# Side-chain replacements in a nanobody against a putative pterin-4-alpha-carbinolamine dehydratase

Target, a putative pterin-4-alpha-carbinolamine dehydratase from Chlorobiales: MKTPLLSDSEIQQQLASLNGWTINGTVLEKKFSFVYKQGEPSPFMRGLFLVERIASLAEAADHHPDITLTYPAVTVQLTTHDSGGLTEKDFALAKRIDLIG

Starting nanobody, numbered sequentially rather than by an antibody scheme: QVQLQESGGGLVQAGGSLRLSCAASGSISRMLTMGWYRQAPGKLRELVAAIGFLGLTLYADSVKGRFTISRDNAKNTVYLQMNSLKAEDTAVYYCNAHEVRGDTDVDYWGQGTQVTVSS

Computed backbone of the complex, before any changes:
């Protein structure tokens, strides 16, 4: 059974409780940016460590975002493909990602 | 907050081995990366090794093949096994824990432990 789509009003309510997430069509998205700091791992490697942690949260939730790693950034994109849009699964995982744990 | 306690430093002859430990306590569920940095007198602090929550590792070129970082998530402890030590490895070694909170980073540092390699 497919997870029900959220209504526009439900989406706006859920979005208000998140930090730095935006809606782009049927996708819930956040970009994490890294700048070079002397003596620390490169932006790319710090991003990779973040991807490692997000992947762990996604696996535990059995709901997986598209994740894009570039030199200065990690972009996380959530949607529920089987339902064709945003569901409670997308927002639940986004909330966990905001807490990083 | 997070508190880090290092141990295992000391004096060792060149070619010898030491194992550093760093125990983390406090609000540790959000730790992204743990690692070891070192600082010799008159030099900038430099990365030695880092390890992610799932075991992804990164090493400085100068220690690759000689040092091994590991972590025990059950004990919230990170280790640095240092083999084939050289005089150039002499430094204060600092444990680090790194969190990412949305678009901001937070670093926690230990007090440091002295490693001295004699020839």
């Amino acid at each position: 059974m497919k997870t029900p789509l959220l209504s526009d009003s439900e989406i706006q309510q859920q979005l208000a409780s998140l930090n730095g997430w935006t809606i782009n069509g049927t996708v819930l998205e956040k970009k994490f940016s890294f700048v070079y700091k002397q003596g620390e791992p490169s932006p790319f490697m710090r991003g990779l460590f973040l991807v490692e942690r997000i992947a762990s949260l996604a696996e535990a939730a059995d709901h997986h975002p598209d994740i894009t790693l570039t030199y200065p950034a990690v972009t996380v994109q959530l949607t529920t493909h089987d339902s064709g849009g945003l569901t409670e699964k997308d927002f639940a995982l986004a909330k966990r990602i905001d807490l990083i744990g | 907050q997070v508190q880090l306690q290092e141990s295992g430093g000391g004096l060792v002859q060149a070619g010898g081995s030491l194992r550093l430990s760093c125990a983390a306590s406090g609000s540790i569920s959000r730790m992204l990366t743990m690692g070891w940095y070192r600082q010799a007198p008159g030099k900038l602090r430099e990365l030695v090794a880092a390890i992610g929550f799932l075991g992804l590792t990164l090493y400085a070129d100068s220690v690759k093949g000689r040092f091994t970082i590991s972590r025990d998530n059950a004990k919230n402890t990170v280790y640095l096994q240092m083999n084939s030590l050289k005089a150039e490895d002499t430094a204060v070694y600092y444990c680090n824990a790194h969190e990412v909170r949305g678009d901001t980073d937070v670093d926690y540092w230990g007090q440091g432990t002295q490693v001295t390699v004699s020839s």

All structures and binding changes were computed from modelled interfaces, and none was measured.

## Trial 1: G52H + V100W + D105E

In the starting binder, G52 of CDR2 grazed target F49 and E52. In CDR3, V100 grazed target I100, and D105 made no lasting contact. G52H + V100W + D105E was predicted to be unfavorable for binding. The variant could not be placed reliably on the target, and the three enlargements could not be judged separately.

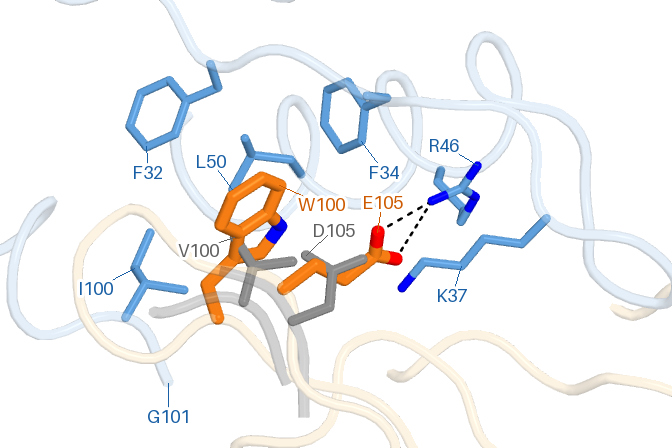
V100W and D105E near target R46, L50 and I100, with old side chains gray, new ones orange and target residues blue. Here and below, any dashes link polar atoms that lie close in one sampled model; the text counts only contacts that most of the models share.

## Trial 2: L56I

Binder L56, in CDR2, lay against target L48 and F49. L56I greatly enhanced predicted binding and became the running best. Isoleucine kept both contacts and added target E52, while binder H98, V100 and G102 engaged target I100, L57 and R96, respectively. Branching nearer the backbone may have seated CDR2 better on this hydrophobic patch, bringing CDR3 into contact as well.

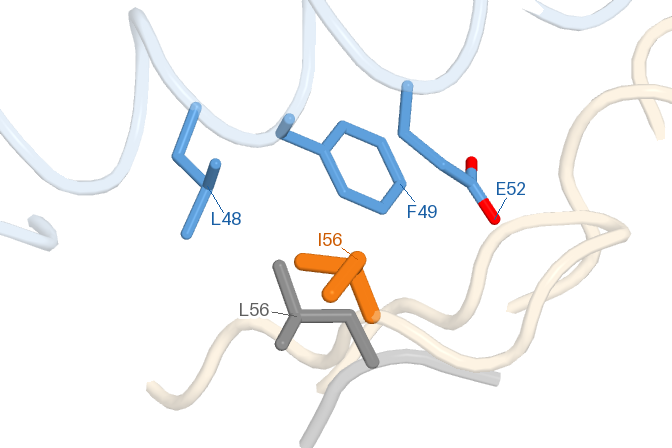
L56I beside target L48, F49 and E52.

## Trial 3: L32S + L58V

Binder L32, in CDR1, rested on target R53, L57 and I100, and binder L58, in CDR2, on target P41, M45 and F49. With L32S + L58V, binding was expected to fall far below the running best. No dependable pose emerged, perhaps because both shorter side chains withdrew hydrophobic surface.

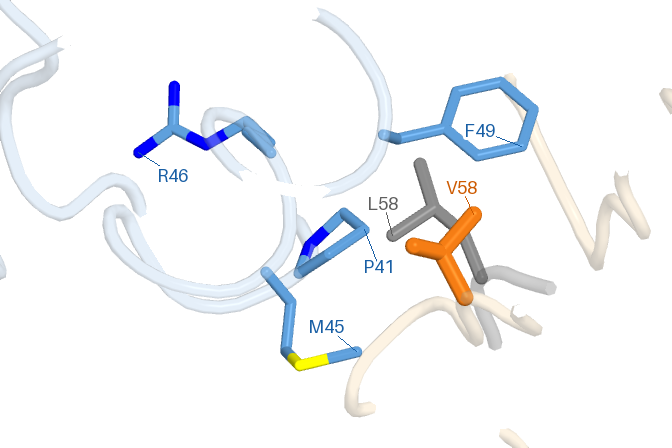
L58V beside target P41, M45 and F49.

## Trial 4: A50Y + D103M + D105L

Binder A50 touched target F49. In CDR3, D103 formed salt bridges with target K95 and R96, and D105 lay against target L99. For A50Y + D103M + D105L, predicted affinity declined sharply. The binding mode was uncertain; crowding by tyrosine and loss of the charge pairing were both plausible causes.

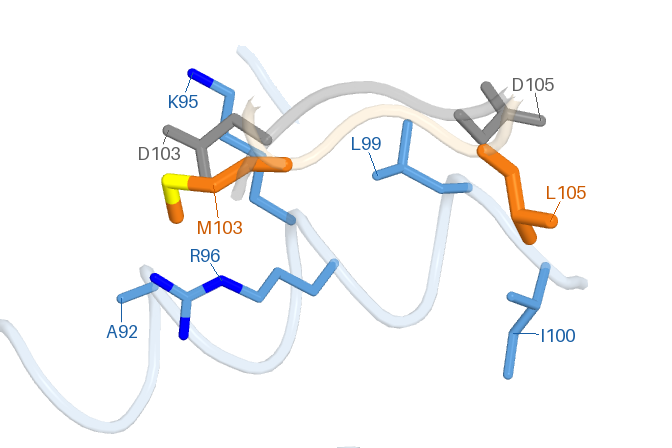
D103M and D105L, overlaid on the earlier pose, near target K95, R96 and L99.

## Trial 5: T33Q + T104Y

Binder T33, in CDR1, met target F49, while binder T104, in CDR3, brushed target L99. When T33Q + T104Y was introduced, modelled binding declined steeply. No reliable complex was obtained. A long polar glutamine may have fitted poorly against the aromatic ring, although the tyrosine could equally have been responsible.

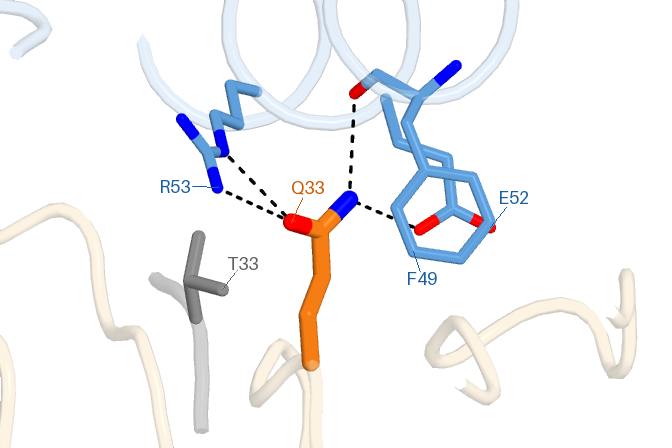
T33Q beside target F49, E52 and R53.

## Trial 6: G52H + G55K + D105R

Binder G52 grazed target F49 and E52, binder G55 made a backbone hydrogen bond to that glutamate, and binder D105 contacted target L99. G52H + G55K + D105R severely compromised predicted affinity. The pose was unresolved. Positive charge might have suited the glutamate, but two large side chains possibly obstructed the close approach of CDR2.

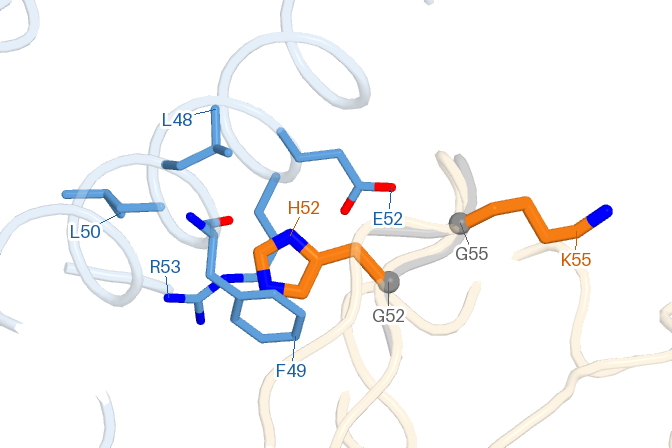
G52H and G55K, overlaid on the earlier pose, near target F49, E52 and R53.

## Trial 7: V100I + D103W

Binder V100 rested on target L57, and binder D103 paired with target K95 and R96. V100I + D103W was predicted to be highly unfavorable for binding. Without a trustworthy pose, lost salt bridges could not be distinguished from excess bulk in CDR3 as the cause.

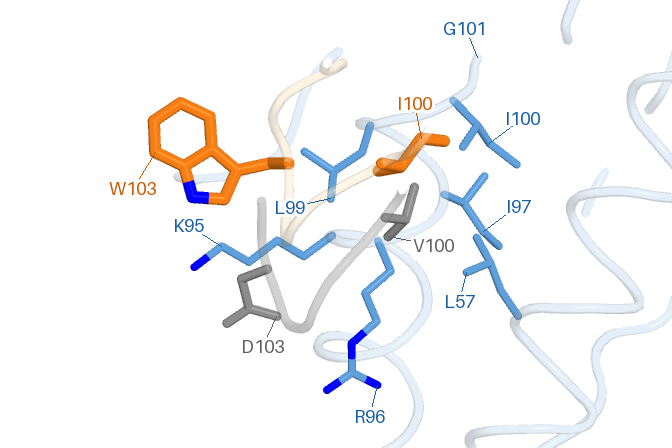
V100I and D103W, overlaid on the earlier pose, near target L57, K95 and R96.

## Trial 8: G55A

G55A altered a CDR2 residue whose backbone was hydrogen-bonded to target E52. Predicted binding was diminished by it. Alanine retained only marginal contact with the glutamate. The loop may have needed a backbone conformation that glycine adopts more readily than alanine.

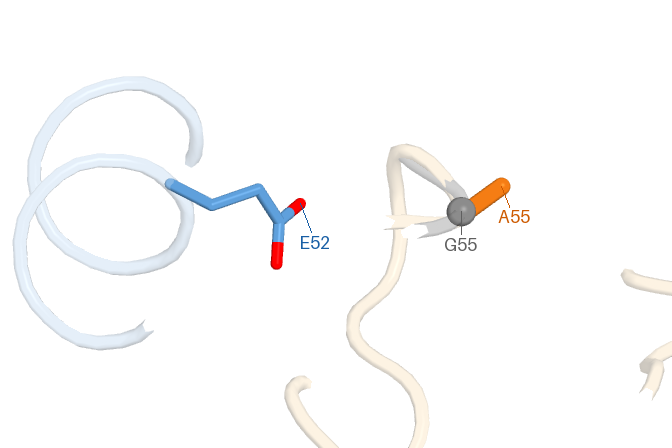
G55A beside target E52.

## Trial 9: G52Q

Binder G52 lay just within reach of target F49 and E52. With G52Q, binding was expected to decrease greatly relative to the running best. This replacement alone left no credible pose, suggesting that the glycine's sparse contacts concealed a space too tight for a large side chain.

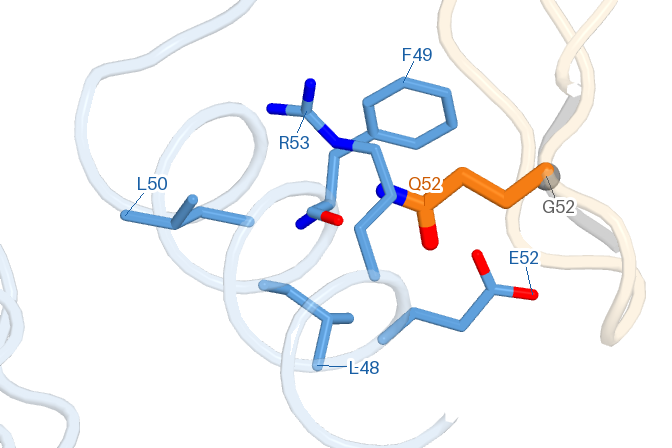
G52Q, overlaid on the earlier pose, near target F49, E52 and R53.

## Trial 10: L54F + D103Y

Binder L54, in CDR2, lay against target E52 and bonded to it through the backbone; binder D103 held its salt bridges to target K95 and R96. For L54F + D103Y, predicted affinity improved, and both replacements were carried forward.

Phenylalanine kept the hydrogen bond and extended over target A55, S56 and E59. Tyrosine contacted target A92, K95 and R96. Elsewhere, binder R30 and I56 gained hydrogen bonds to target S56 and E52, respectively, while binder H98 loosened from target I100. Broader aromatic packing apparently outweighed the lost salt bridges, though neither ring was tested alone.

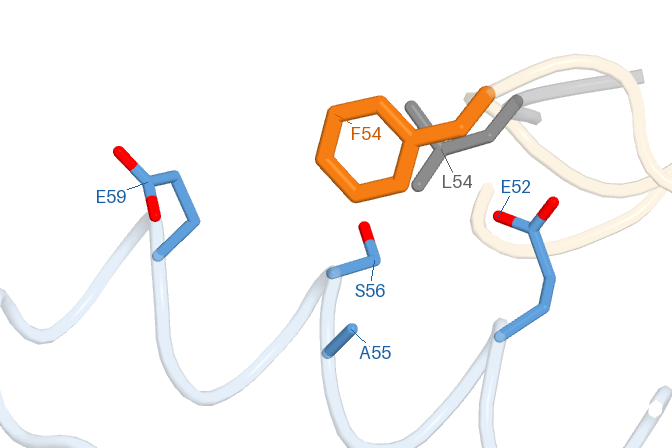
L54F beside target E52, A55, S56 and E59.

## Trial 11: G52R + I56Q + G102Y

Binder G52 skimmed target F49 and E52, binder I56 contacted target L48 and E52, and the backbone of binder G102 bonded to target R96. When G52R + I56Q + G102Y was introduced, modelled binding dropped sharply. No pose was convincing. Filling position 52 may have sufficed, leaving the other two effects unknown.

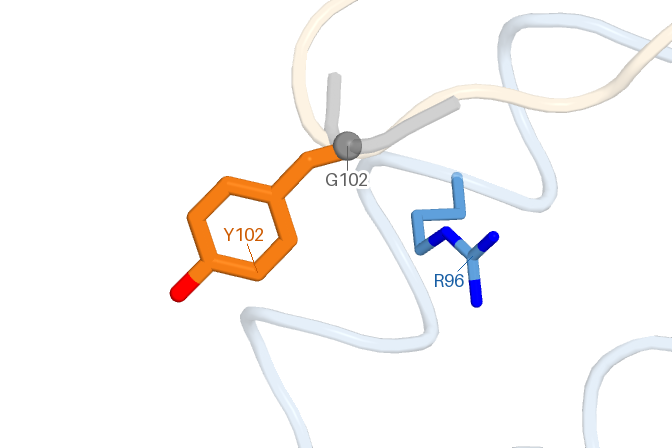
G102Y, overlaid on the earlier pose, beside target R96.

## Trial 12: I56V + L58F + G102N

Binder I56 touched target L48 and E52, binder L58 covered target P41, M45 and F49, and binder G102 was hydrogen-bonded to target R96. I56V + L58F + G102N gave a much lower predicted affinity. The binder had no settled placement. The first two replacements preserved hydrophobicity, so shape may have mattered, unless losing the CDR3 glycine was decisive.

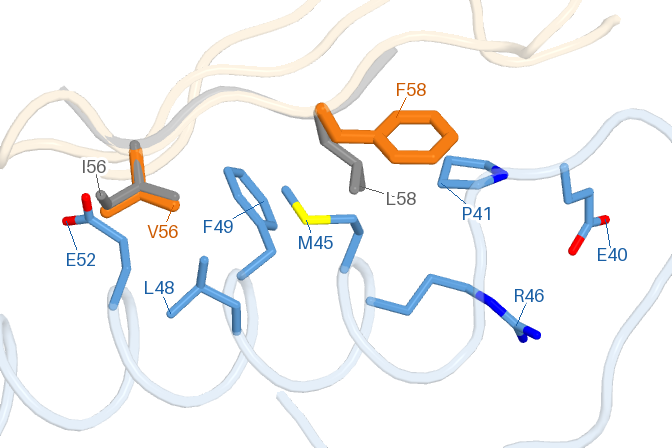
I56V and L58F, overlaid on the earlier pose, near target P41, M45, L48 and F49.

## Trial 13: F54M + H98I

Binder F54 spanned target E52, A55, S56 and E59, whereas binder H98, in CDR3, brushed target L99 and I100. F54M + H98I was predicted to be strongly unfavorable for binding. The pose changed, methionine retained only its packing and backbone bond with target E52, and isoleucine made no persistent contact. A flexible chain may have covered the helix less well than a flat ring.

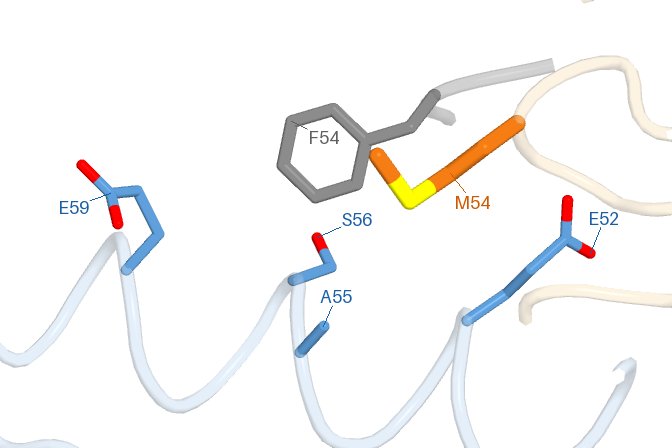
F54M beside target E52, A55, S56 and E59.

## Trial 14: T33S + F53K + Y103D

Binder T33 contacted target F49 and R53, the backbone of binder F53, in CDR2, bonded to target E52, and binder Y103 lay on target A92, K95 and R96. T33S + F53K + Y103D enhanced predicted binding and became the running best.

Serine kept target F49, lysine kept the backbone bond and added target S56, and the restored aspartate touched target K95 without a salt bridge. Binder G52 gained a backbone bond to target E52, and binder H98 regained target I100, although binder R30 lost its hydrogen bonds. Lysine may have suited the acidic surroundings, but no single contribution was isolated.

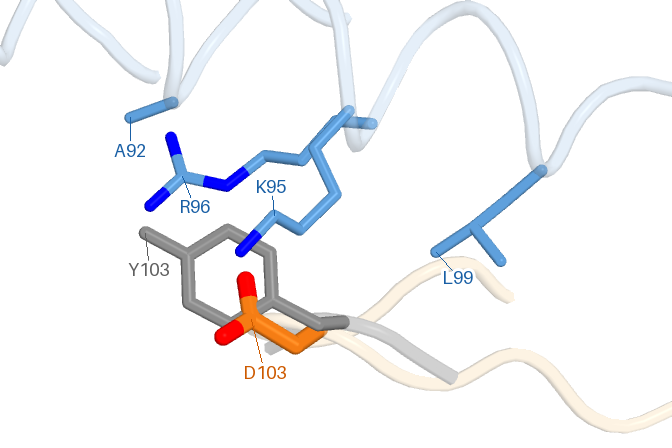
Y103D beside target A92, K95 and R96.

## Trial 15: G52L + I56H + D105V

Binder G52 now bonded to target E52, binder I56 rested on target L48 and E52, and binder D105 on target L99. With G52L + I56H + D105V, binding was expected to fall well below the running best. The pose was again indeterminate, consistent with position 52 lacking room for polar and hydrophobic side chains alike.

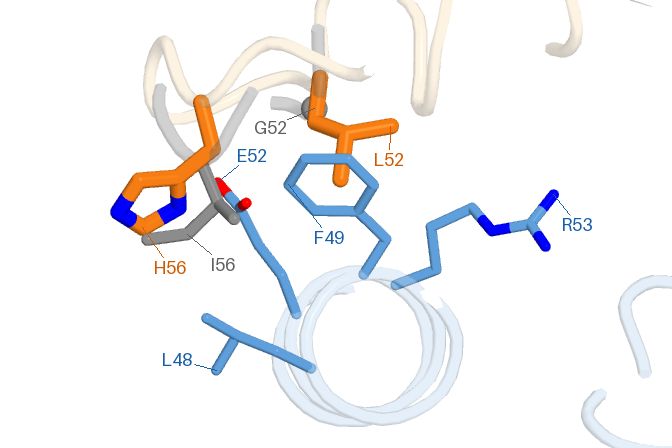
G52L and I56H near target L48, F49 and E52.

## Trial 16: F54L + I56R + D103Q

Binder F54 covered target E52, A55 and S56, binder I56 met target L48 and E52, and binder D103 touched target K95. For F54L + I56R + D103Q, predicted affinity declined. Leucine lost target A55 and S56, arginine added target F49, and glutamine kept target K95. Binder L47 reached target P41, but binder G52 lost its hydrogen bond. Reduced coverage at position 54 was a plausible contributor, as with methionine.

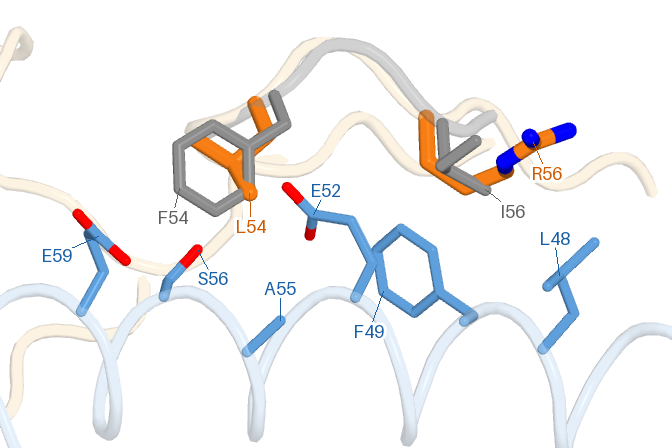
F54L and I56R near target L48, F49, E52, A55 and S56.

## Trial 17: G55N + Y59F

Binder G55 and Y59, both in CDR2, lightly touched target E52 and P41, respectively. When G55N + Y59F was introduced, modelled binding held about steady, and the running best was retained. Both contacts stayed marginal; binder L47 gained target P41, and binder G52 lost its hydrogen bond. Asparagine adopts glycine-like backbone conformations more easily than alanine, which might explain its tolerance here.

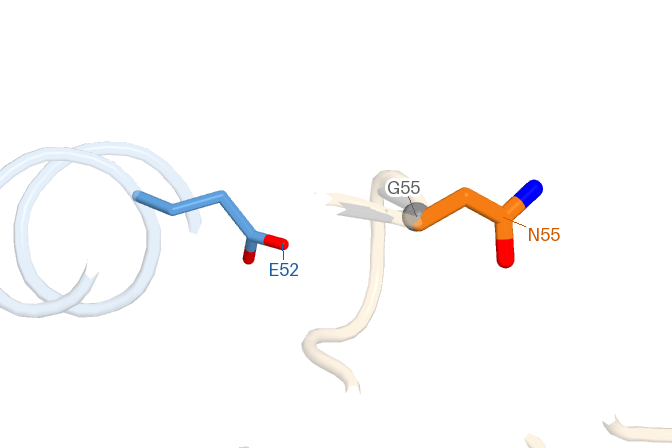
G55N beside target E52.

## The overall best design

The best design came from trial 14. It differed from the start by T33S + F53K + L54F + L56I, had a confidently modelled interface and was predicted to bind far better.

Final sequence: QVQLQESGGGLVQAGGSLRLSCAASGSISRMLSMGWYRQAPGKLRELVAAIGKFGITLYADSVKGRFTISRDNAKNTVYLQMNSLKAEDTAVYYCNAHEVRGDTDVDYWGQGTQVTVSS

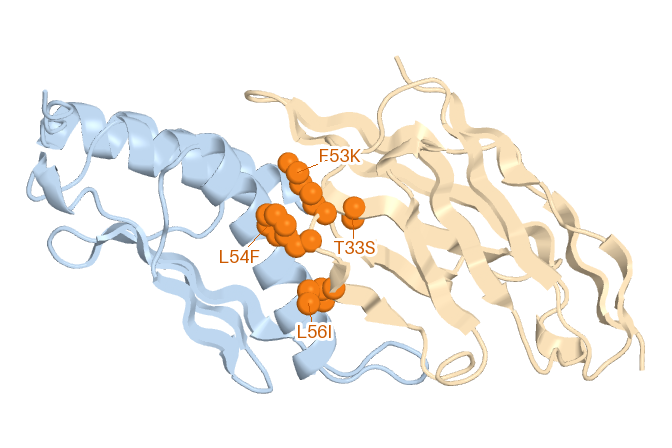
The final complex, with the target pale blue, the binder pale orange and side chains differing from the start as orange spheres.

## What the target wanted from a binder

The predictions favored a CDR2 held close to the target helix, with the backbone of binder G52, K53 and F54 bonding to target E52. Around this anchor they favored isoleucine at binder position 56 against target L48, the only gain isolated to one replacement, and an aromatic ring at 54 over target A55 and S56. Small binder residues at 33 and 50 and leucine at 58 covered target F49, while binder L32 covered target R53, L57 and I100.

In CDR3, the preferred design set H98, V100 and D105 against the target patch of L57, L99 and I100, with the backbone of binder G102 bonded to target R96. Binder position 103 accommodated aspartate or tyrosine beside target K95, so a salt bridge appeared dispensable.

The predictions argued most clearly against a large side chain at binder position 52 and against alanine at 55. Resizing binder L32 or L58, enlarging positions 33 or 50, and replacing F54, I56 or G102 were also disfavored, though only in combination with other replacements.